# Fitting a helical minibinder to a C2H2-type domain-containing protein

A phenylalanine sits in a loop of this target, an oily ring followed directly by a run of aspartates. The target is a C2H2-type domain-containing protein, and its designed partner is a 76-residue minibinder. Every structure here, and every gain, loss or tie, is a computational estimate rather than a measurement.

Target sequence: MLTIDCKDVLSIKNELLVYVADKVAAIPTLKQHQFTLSTFDDDDIIDADLVISAIKEYLDSIDEGKNFAVISNDRKINITSISGRVIERESVEQSEMFTCTHCGFVTRYQVELNVHMRIHYL

Starting binder: NNYERKKILKEIKEKVEKFVDENFSDDIKEKAKKLAKDAEEEVKKELSEEERNIALIRFYRHLYLYLKKLLKRLNQ

The two are predicted to dock like this:
């Protein structure tokens, strides 16, 4: 499991979650100030460097890559404002998100949520 | 890249199939296999190949977790 601390980038937490989770094909879990990425498999460890790279790619895509440091320590990634930069929510386009009411799984694809929900009723 | 995702998908799908075959009765085995087959068909109809591979990797990871939890309950 890998934790991404979004305290300095709260306004983009949801969009960042969706982008990064898709990039590494991991299962995200959304929380108030952070999100987690998991494979649910001890033999399948998420590479933190791939996640850092994906976070930096997203920040670059919104012209914020120079304003934030992305540093891993012990399965936690911190996104820290270098100069006190705050990303305003109005300047960020929001993606559509679908959430499982049973376990909190989040996806941008309705069909993925639909097939996921059937696992809960197996 | 999509090649790496196909490899990951193959690995998790095989792991789930083996786990089901080794640990569950025919009833649960048949239900899990039908659920996986239907999920692959539904996802294929609506998503691109890249999107499909991401979704199916996550589907099988969730299914694996669920089946591991189910097996623990049955062994209690």
């Amino acid at each position: 499991m890998l934790t991404i601390d979004c305290k300095d980038v709260l306004s983009i937490k949801n969009e960042l979650l969706v982008y990064v989770a898709d990039k590494v094909a991991a299962i995200p879990t959304l929380k108030q100030h952070q999100f987690t990425l998991s494979t649910f498999d001890d033999d399948d460890i998420i590479d933190a460097d791939l996640v850092i790279s994906a976070i930096k790619e997203y920040l670059d895509s919104i012209d914020e890559g120079k304003n934030f440091a992305v540093i891993s320590n012990d399965r936690k990634i911190n996104i820290t404002s270098i100069s006190g930069r705050v990303i305003e929510r109005e300047s960020v386009e929001q993606s559509e998100m679908f959430t499982c009411t049973h376990c909190g799984f989040v996806t941008r694809y309705q069909v993925e949520l639909n097939v996921h929900m059937r696992i809960h009723y197996l | 890249n999509n090649y790496e995702r196909k490899k990951i998908l193959k690995e998790i799908k095989e792991k789930v199939e083996k786990f089901v075959d080794e640990n569950f009765s025919d009833d649960i085995k048949e239900k899990a296999k039908k659920l996986a087959k239907d999920a692959e068909e539904e996802v294929k109809k609506e998503l691109s190949e890249e999107e499909r591979n991401i979704a199916l990797i996550r589907f099988y990871r969730h299914l694996y977790l669920y089946l591991k939890k189910l097996l623990k309950r049955l062994n209690q």

The binder's third helix supplies most of the interface, stretching from the target's Tyr109 to that loop phenylalanine, Phe40. Its second helix lies along the target's Val111, Val115 and Arg118. Each step edits the baseline, the best binder so far. Edited residues always belong to the binder, and the partners they touch to the target.

## Beside the acidic loop

What, is the predicted effect of glutamate in place of Arg61 and arginine in place of Lys68? Arg61 forms a salt bridge with target Asp44, hydrogen-bonds to the Ala25 backbone and rests against Ile27 and Thr39. Lys68 bonds to the Phe40 backbone.

Decline. Arg68 pairs with Asp42, but Glu61 only touches Ile27 and Phe40. An acid probably sits poorly beside so many aspartates.

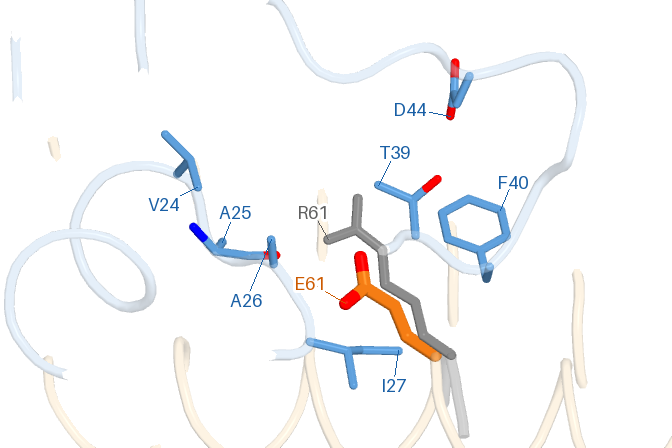
Glutamate in place of Arg61 near target Ala25, Phe40 and Asp44, with the old side chain gray, the new one orange and target residues blue. In every panel, a dashed line is a polar contact in that particular model; the text counts only contacts that most of the models share.

Does methionine in place of Arg5, with histidine in place of Arg61, impair binding? Arg5 hydrogen-bonds to the target's Lys23 backbone, while Arg61 holds Asp44.

Yes, predicted binding suffers. Met5 meets Ala25, and His61 meets Ile27 and Phe40. Neither keeps its predecessor's polar bonds, which may explain the loss.

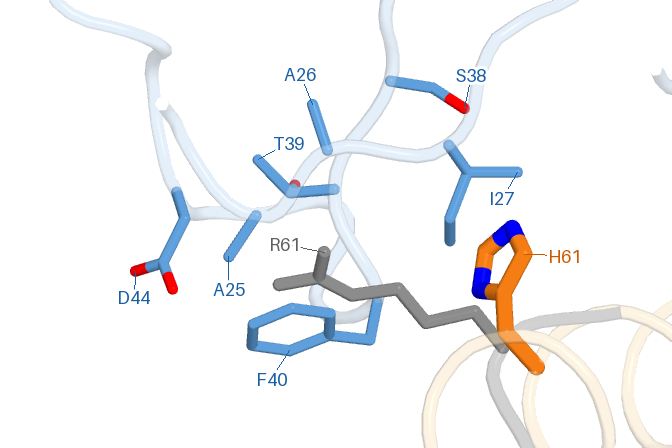
Histidine in place of Arg61, near target Ile27, Phe40 and Asp44.

Would the complex be more or less stable with arginine in place of Glu51, which leans on target Tyr109, and glutamate in place of Arg61, the partner of Asp44?

Less stable, as modelled. Arg51 gains salt bridges to Asp22 and Glu112, but these apparently cannot offset the charge reversal at position 61.

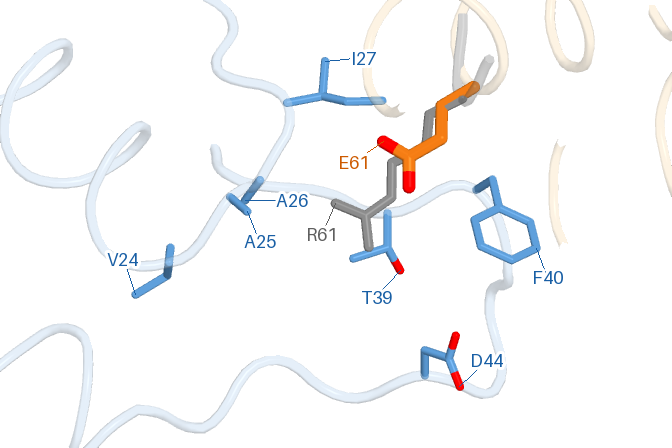
Glutamate in place of Arg61, near target Ile27, Thr39 and Asp44.

## From the target's Tyr109 to His116

What happens to affinity with lysine in place of both Glu46 and Glu51? The glutamates lie against target Val111 and Tyr109, respectively.

Predicted affinity rises, and both lysines join the baseline. They keep the same partners, while binder His62 loses its hydrogen bond to target His116, so the contacts do not explain the gain. Added positive charge may suit this acid-rich site at longer range.

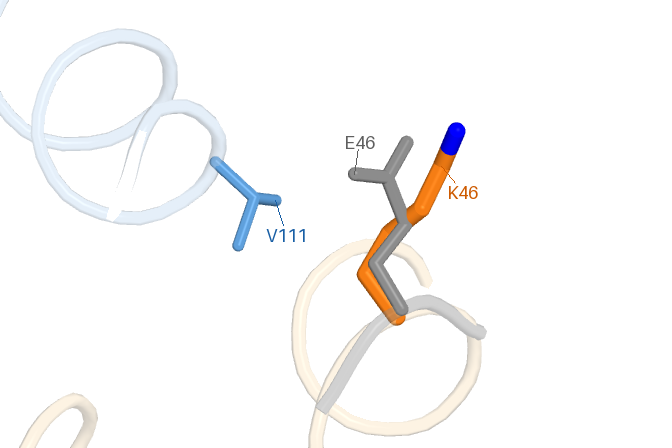
Lysine in place of Glu46, beside target Val111.

Does glutamate in place of Lys46, with serine in place of His62, give better affinity than the baseline? Lys46 touches target Val111, and His62 nestles among Ile27, Phe40, Phe105 and His116.

No, computed affinity is poorer. Glu46 still meets Val111, but Ser62 only grazes its neighbours. Serine probably leaves the space underfilled, though the restored negative charge may also matter.

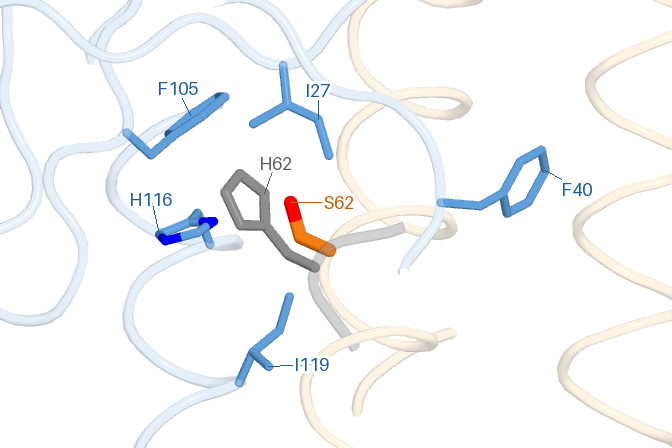
Serine in place of His62, among target Ile27, Phe40, Phe105 and His116.

Might tyrosine in place of His62 and glutamine in place of Leu63 make a weaker binder? His62 occupies that same ring-lined pocket, and Leu63 rests on target Ile119.

Yes, a weaker binder is predicted. Tyr62 reaches Cys103 and His120 but leaves Phe105, and Gln63 hardly meets Ile119. Either the bulkier ring or the loss of an oily leucine could be responsible.

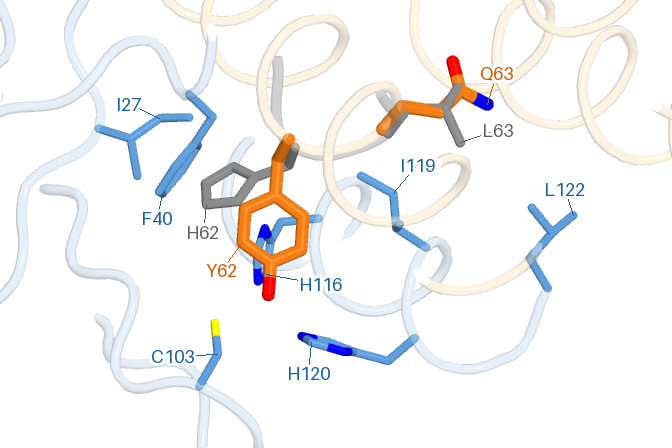
Tyrosine in place of His62 and glutamine in place of Leu63, near target Cys103, His116 and Ile119.

## Around the salt bridges

Which word sums up the expected effect of tyrosine in place of Arg5 and leucine in place of Lys15? Arg5 bonds to the target's Lys23 backbone, and Lys15 pairs with Asp41 and Asp43.

Decline. Tyr5 keeps that bond and adds one to the Asp22 backbone, while Leu15 settles on Phe40. Leucine cannot form salt bridges, which is plausibly the greater cost.

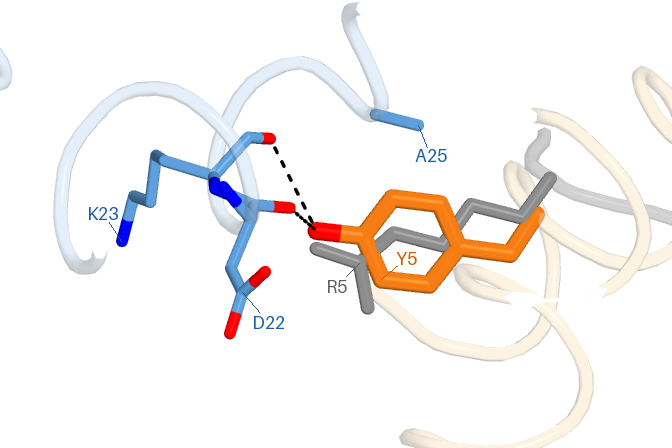
Tyrosine in place of Arg5, near target Asp22, Lys23 and Ala25.

Is binding impaired by alanine in place of Glu42 and phenylalanine in place of Arg58? Glu42 pairs with target Arg118 and touches Val115. Arg58 bridges Asp22 and Glu112 while lying against Ala25, Ala26, Ile27 and Phe105.

Yes, severely, in the prediction. Phe58 touches Ala21 and Phe105, and Ala42 scarcely reaches the target. This step strips salt bridges from both positions, a likely source of the damage.

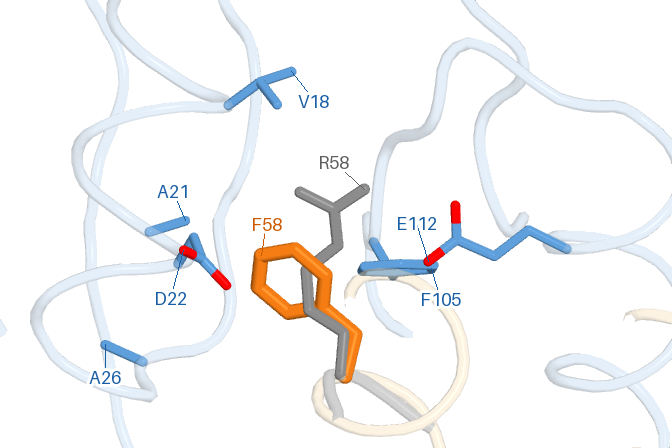
Phenylalanine in place of Arg58 near target Asp22, Phe105 and Glu112, with the old binder laid onto the new pose.

Would asparagine in place of Arg5 and leucine in place of Glu42 make the complex more or less stable? The old residues hold the target's Lys23 backbone and Arg118, respectively.

About equally stable by computation, so the baseline stays. Asn5 just brushes Ala25, and Leu42 keeps contact with Val115. Both lost polar bonds seem dispensable, which points toward Arg58 as the costlier loss in the previous step.

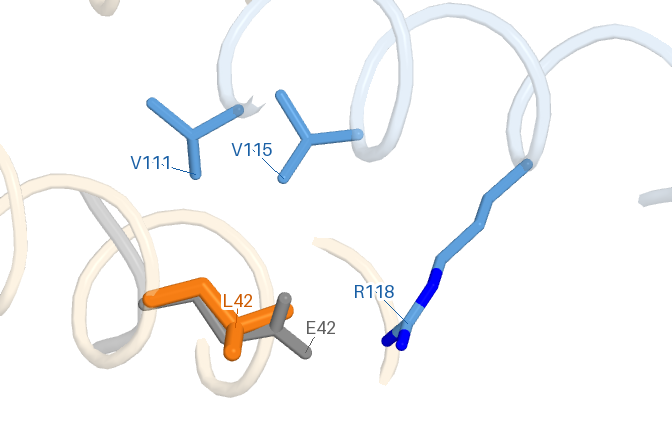
Leucine in place of Glu42, near target Val115 and Arg118.

How does affinity respond to glutamate in place of Lys51 and histidine in place of Arg58? Lys51 rests on target Tyr109, and Arg58 spans Asp22 and Glu112.

Predicted affinity falls steeply. Glu51 hydrogen-bonds to Tyr109, and His58 touches Phe105 and bonds to Glu112. Short and mostly neutral, histidine probably cannot satisfy both acids, though the charge reversal at 51 may contribute.

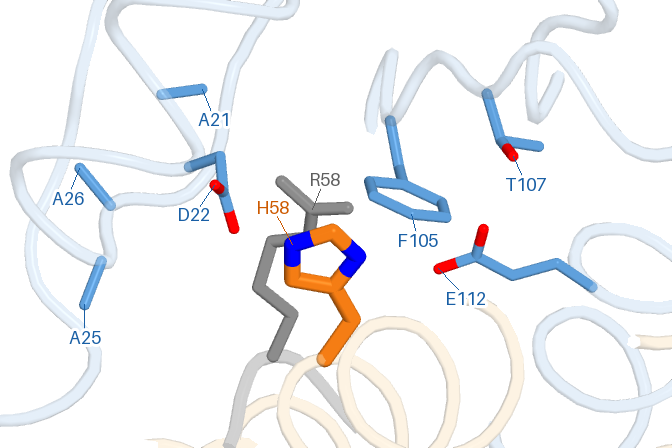
Histidine in place of Arg58, near target Asp22, Phe105 and Glu112.

Is affinity better with leucine in place of Lys15 and serine in place of Ala39? Lys15 pairs with target Asp41 and Asp43, and Ala39 sits against Val115.

No, expected affinity is far poorer. The variant cannot be placed reliably on the target, so its contacts are unknown. Losing salt bridges while putting a hydroxyl against valine is one possible cause.

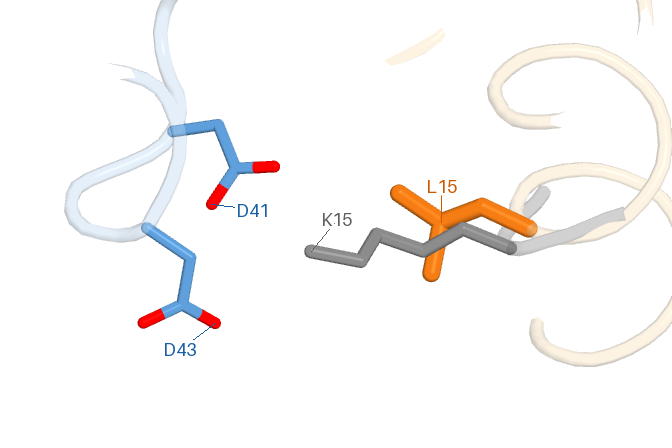
Leucine in place of Lys15 near target Asp41 and Asp43, with the variant laid onto the earlier design's pose.

## Along the binder's third helix and its neighbours

Could glutamine in place of Ile57 and phenylalanine in place of Leu65 weaken the binder? Ile57 covers target Ala25, and Leu65 lies against Phe40.

Yes, it is predicted to be much weaker. Gln57 only skims Ala25, and Phe65 finds no lasting partner. These spots may depend on the shape of a side chain as well as its oiliness.

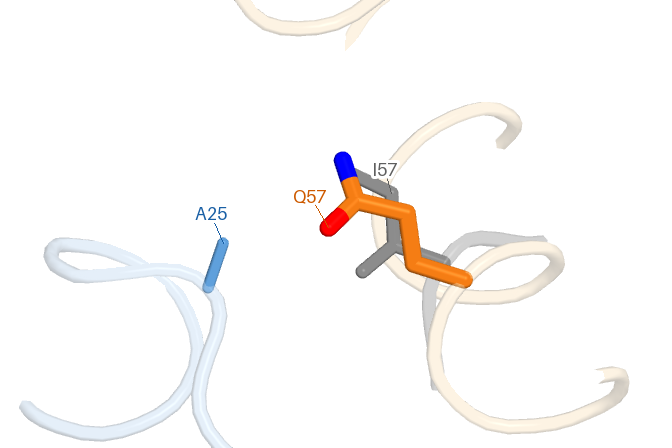
Glutamine in place of Ile57, beside target Ala25.

What, briefly, is the modelled consequence of tryptophan in place of Val43 and threonine in place of Phe59? Both old residues touch target Val115, and Phe59 also meets Ile119.

A sharp decline. Trp43 spreads over Val111, Glu112 and Val115, while Thr59 makes only faint contact. The large ring may disturb the fit, and small, polar threonine may leave a hydrophobic patch poorly covered.

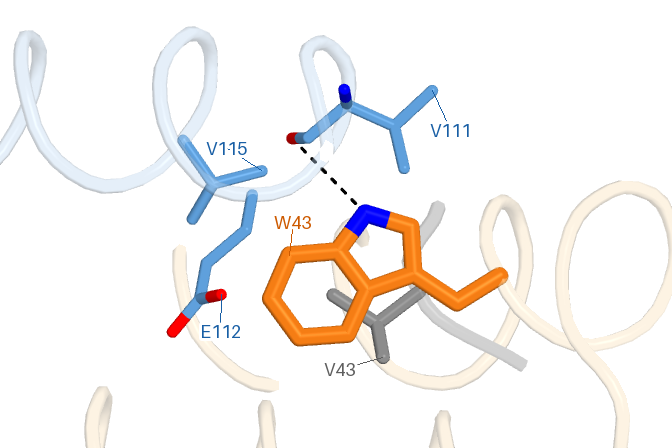
Tryptophan in place of Val43, near target Val111, Glu112 and Val115.

Does threonine in place of Ala55, with phenylalanine in place of Arg58, harm binding? Ala55 touches target Glu112, which Arg58 bridges along with Asp22.

Yes, predicted binding is greatly impaired. Thr55 stays on Glu112, and Phe58 rests on Ala25 and Ala26. Binder Lys51 now pairs with both acids, but seemingly cannot replace an arginine that combines charge with close packing.

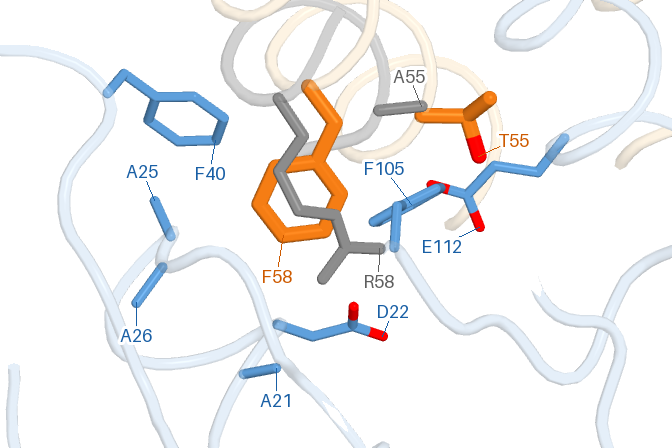
Phenylalanine in place of Arg58 and threonine in place of Ala55, near target Asp22, Ala25 and Glu112.

Is the complex more or less stable with lysine in place of Arg5 and isoleucine in place of Phe59? Arg5 bonds to the target's Lys23 backbone, and Phe59 covers Val115 and Ile119.

More stable, as computed, and both edits enter the baseline. Lys5 keeps the backbone bond, while Ile59 touches Glu112 and Val115. Binder Val43 shifts from target Val115 to Val111. A compact hydrophobic residue may let the helices settle better, though this step alone cannot separate the edits.

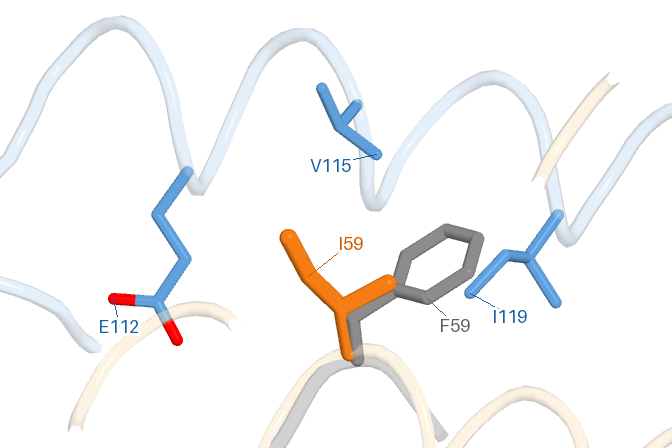
Isoleucine in place of Phe59, near target Glu112, Val115 and Ile119.

What becomes of affinity with arginine in place of both Lys5 and Lys15? Lys5 holds the target's Lys23 backbone, and Lys15 pairs with Asp41 and Asp43.

Predicted affinity falls. Arg5 keeps the backbone bond, but Arg15 pairs only with Asp41. The charge is unchanged, so side-chain shape probably matters at one or both positions.

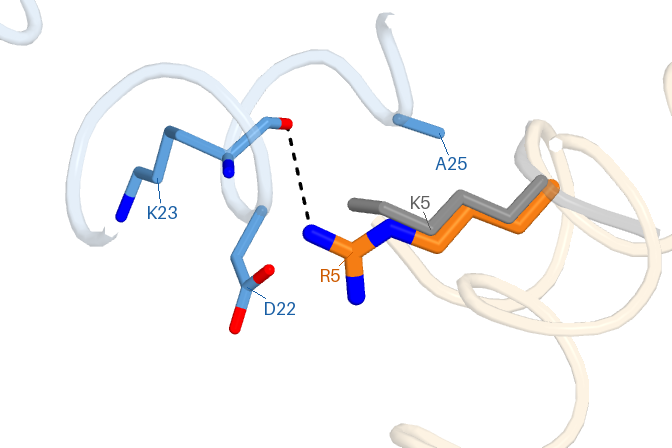
Arginine in place of Lys5, near target Asp22, Lys23 and Ala25.

## The whole interface

The best design overall: NNYEKKKILKEIKEKVEKFVDENFSDDIKEKAKKLAKDAEEEVKKKLSEEKRNIALIRIYRHLYLYLKKLLKRLNQ

It carries lysine in place of Arg5, Glu46 and Glu51, and isoleucine in place of Phe59. Its interface is confidently modelled, and it is predicted to bind better than the start.

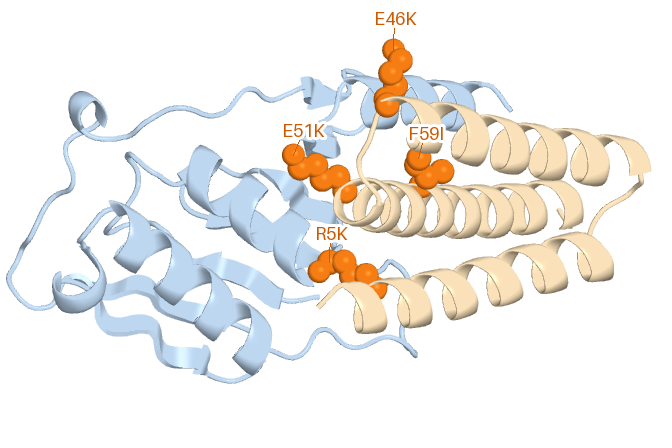
The final complex, with the target pale blue, the binder pale orange and side chains that differ from the start as orange spheres.

The predictions favor positive side chains facing the target's acids: Arg58 between Asp22 and Glu112, Arg61 at Asp44, and Lys15 at Asp41 and Asp43. They also prefer the lysine pair at binder positions 46 and 51 to glutamates. For packing, they favor binder His62 in its pocket and aliphatic residues at 39, 43, 57, 59, 63 and 65. Positions 5 and 42 look more forgiving.

Because the edits come in pairs, these single-position preferences are inferences. Still, the predictions argue against an acid or histidine at 61, leucine at 15, polar residues on the hydrophobic contacts, bulky rings at 43 or 65 and, most consistently among the large losses, giving up Arg58.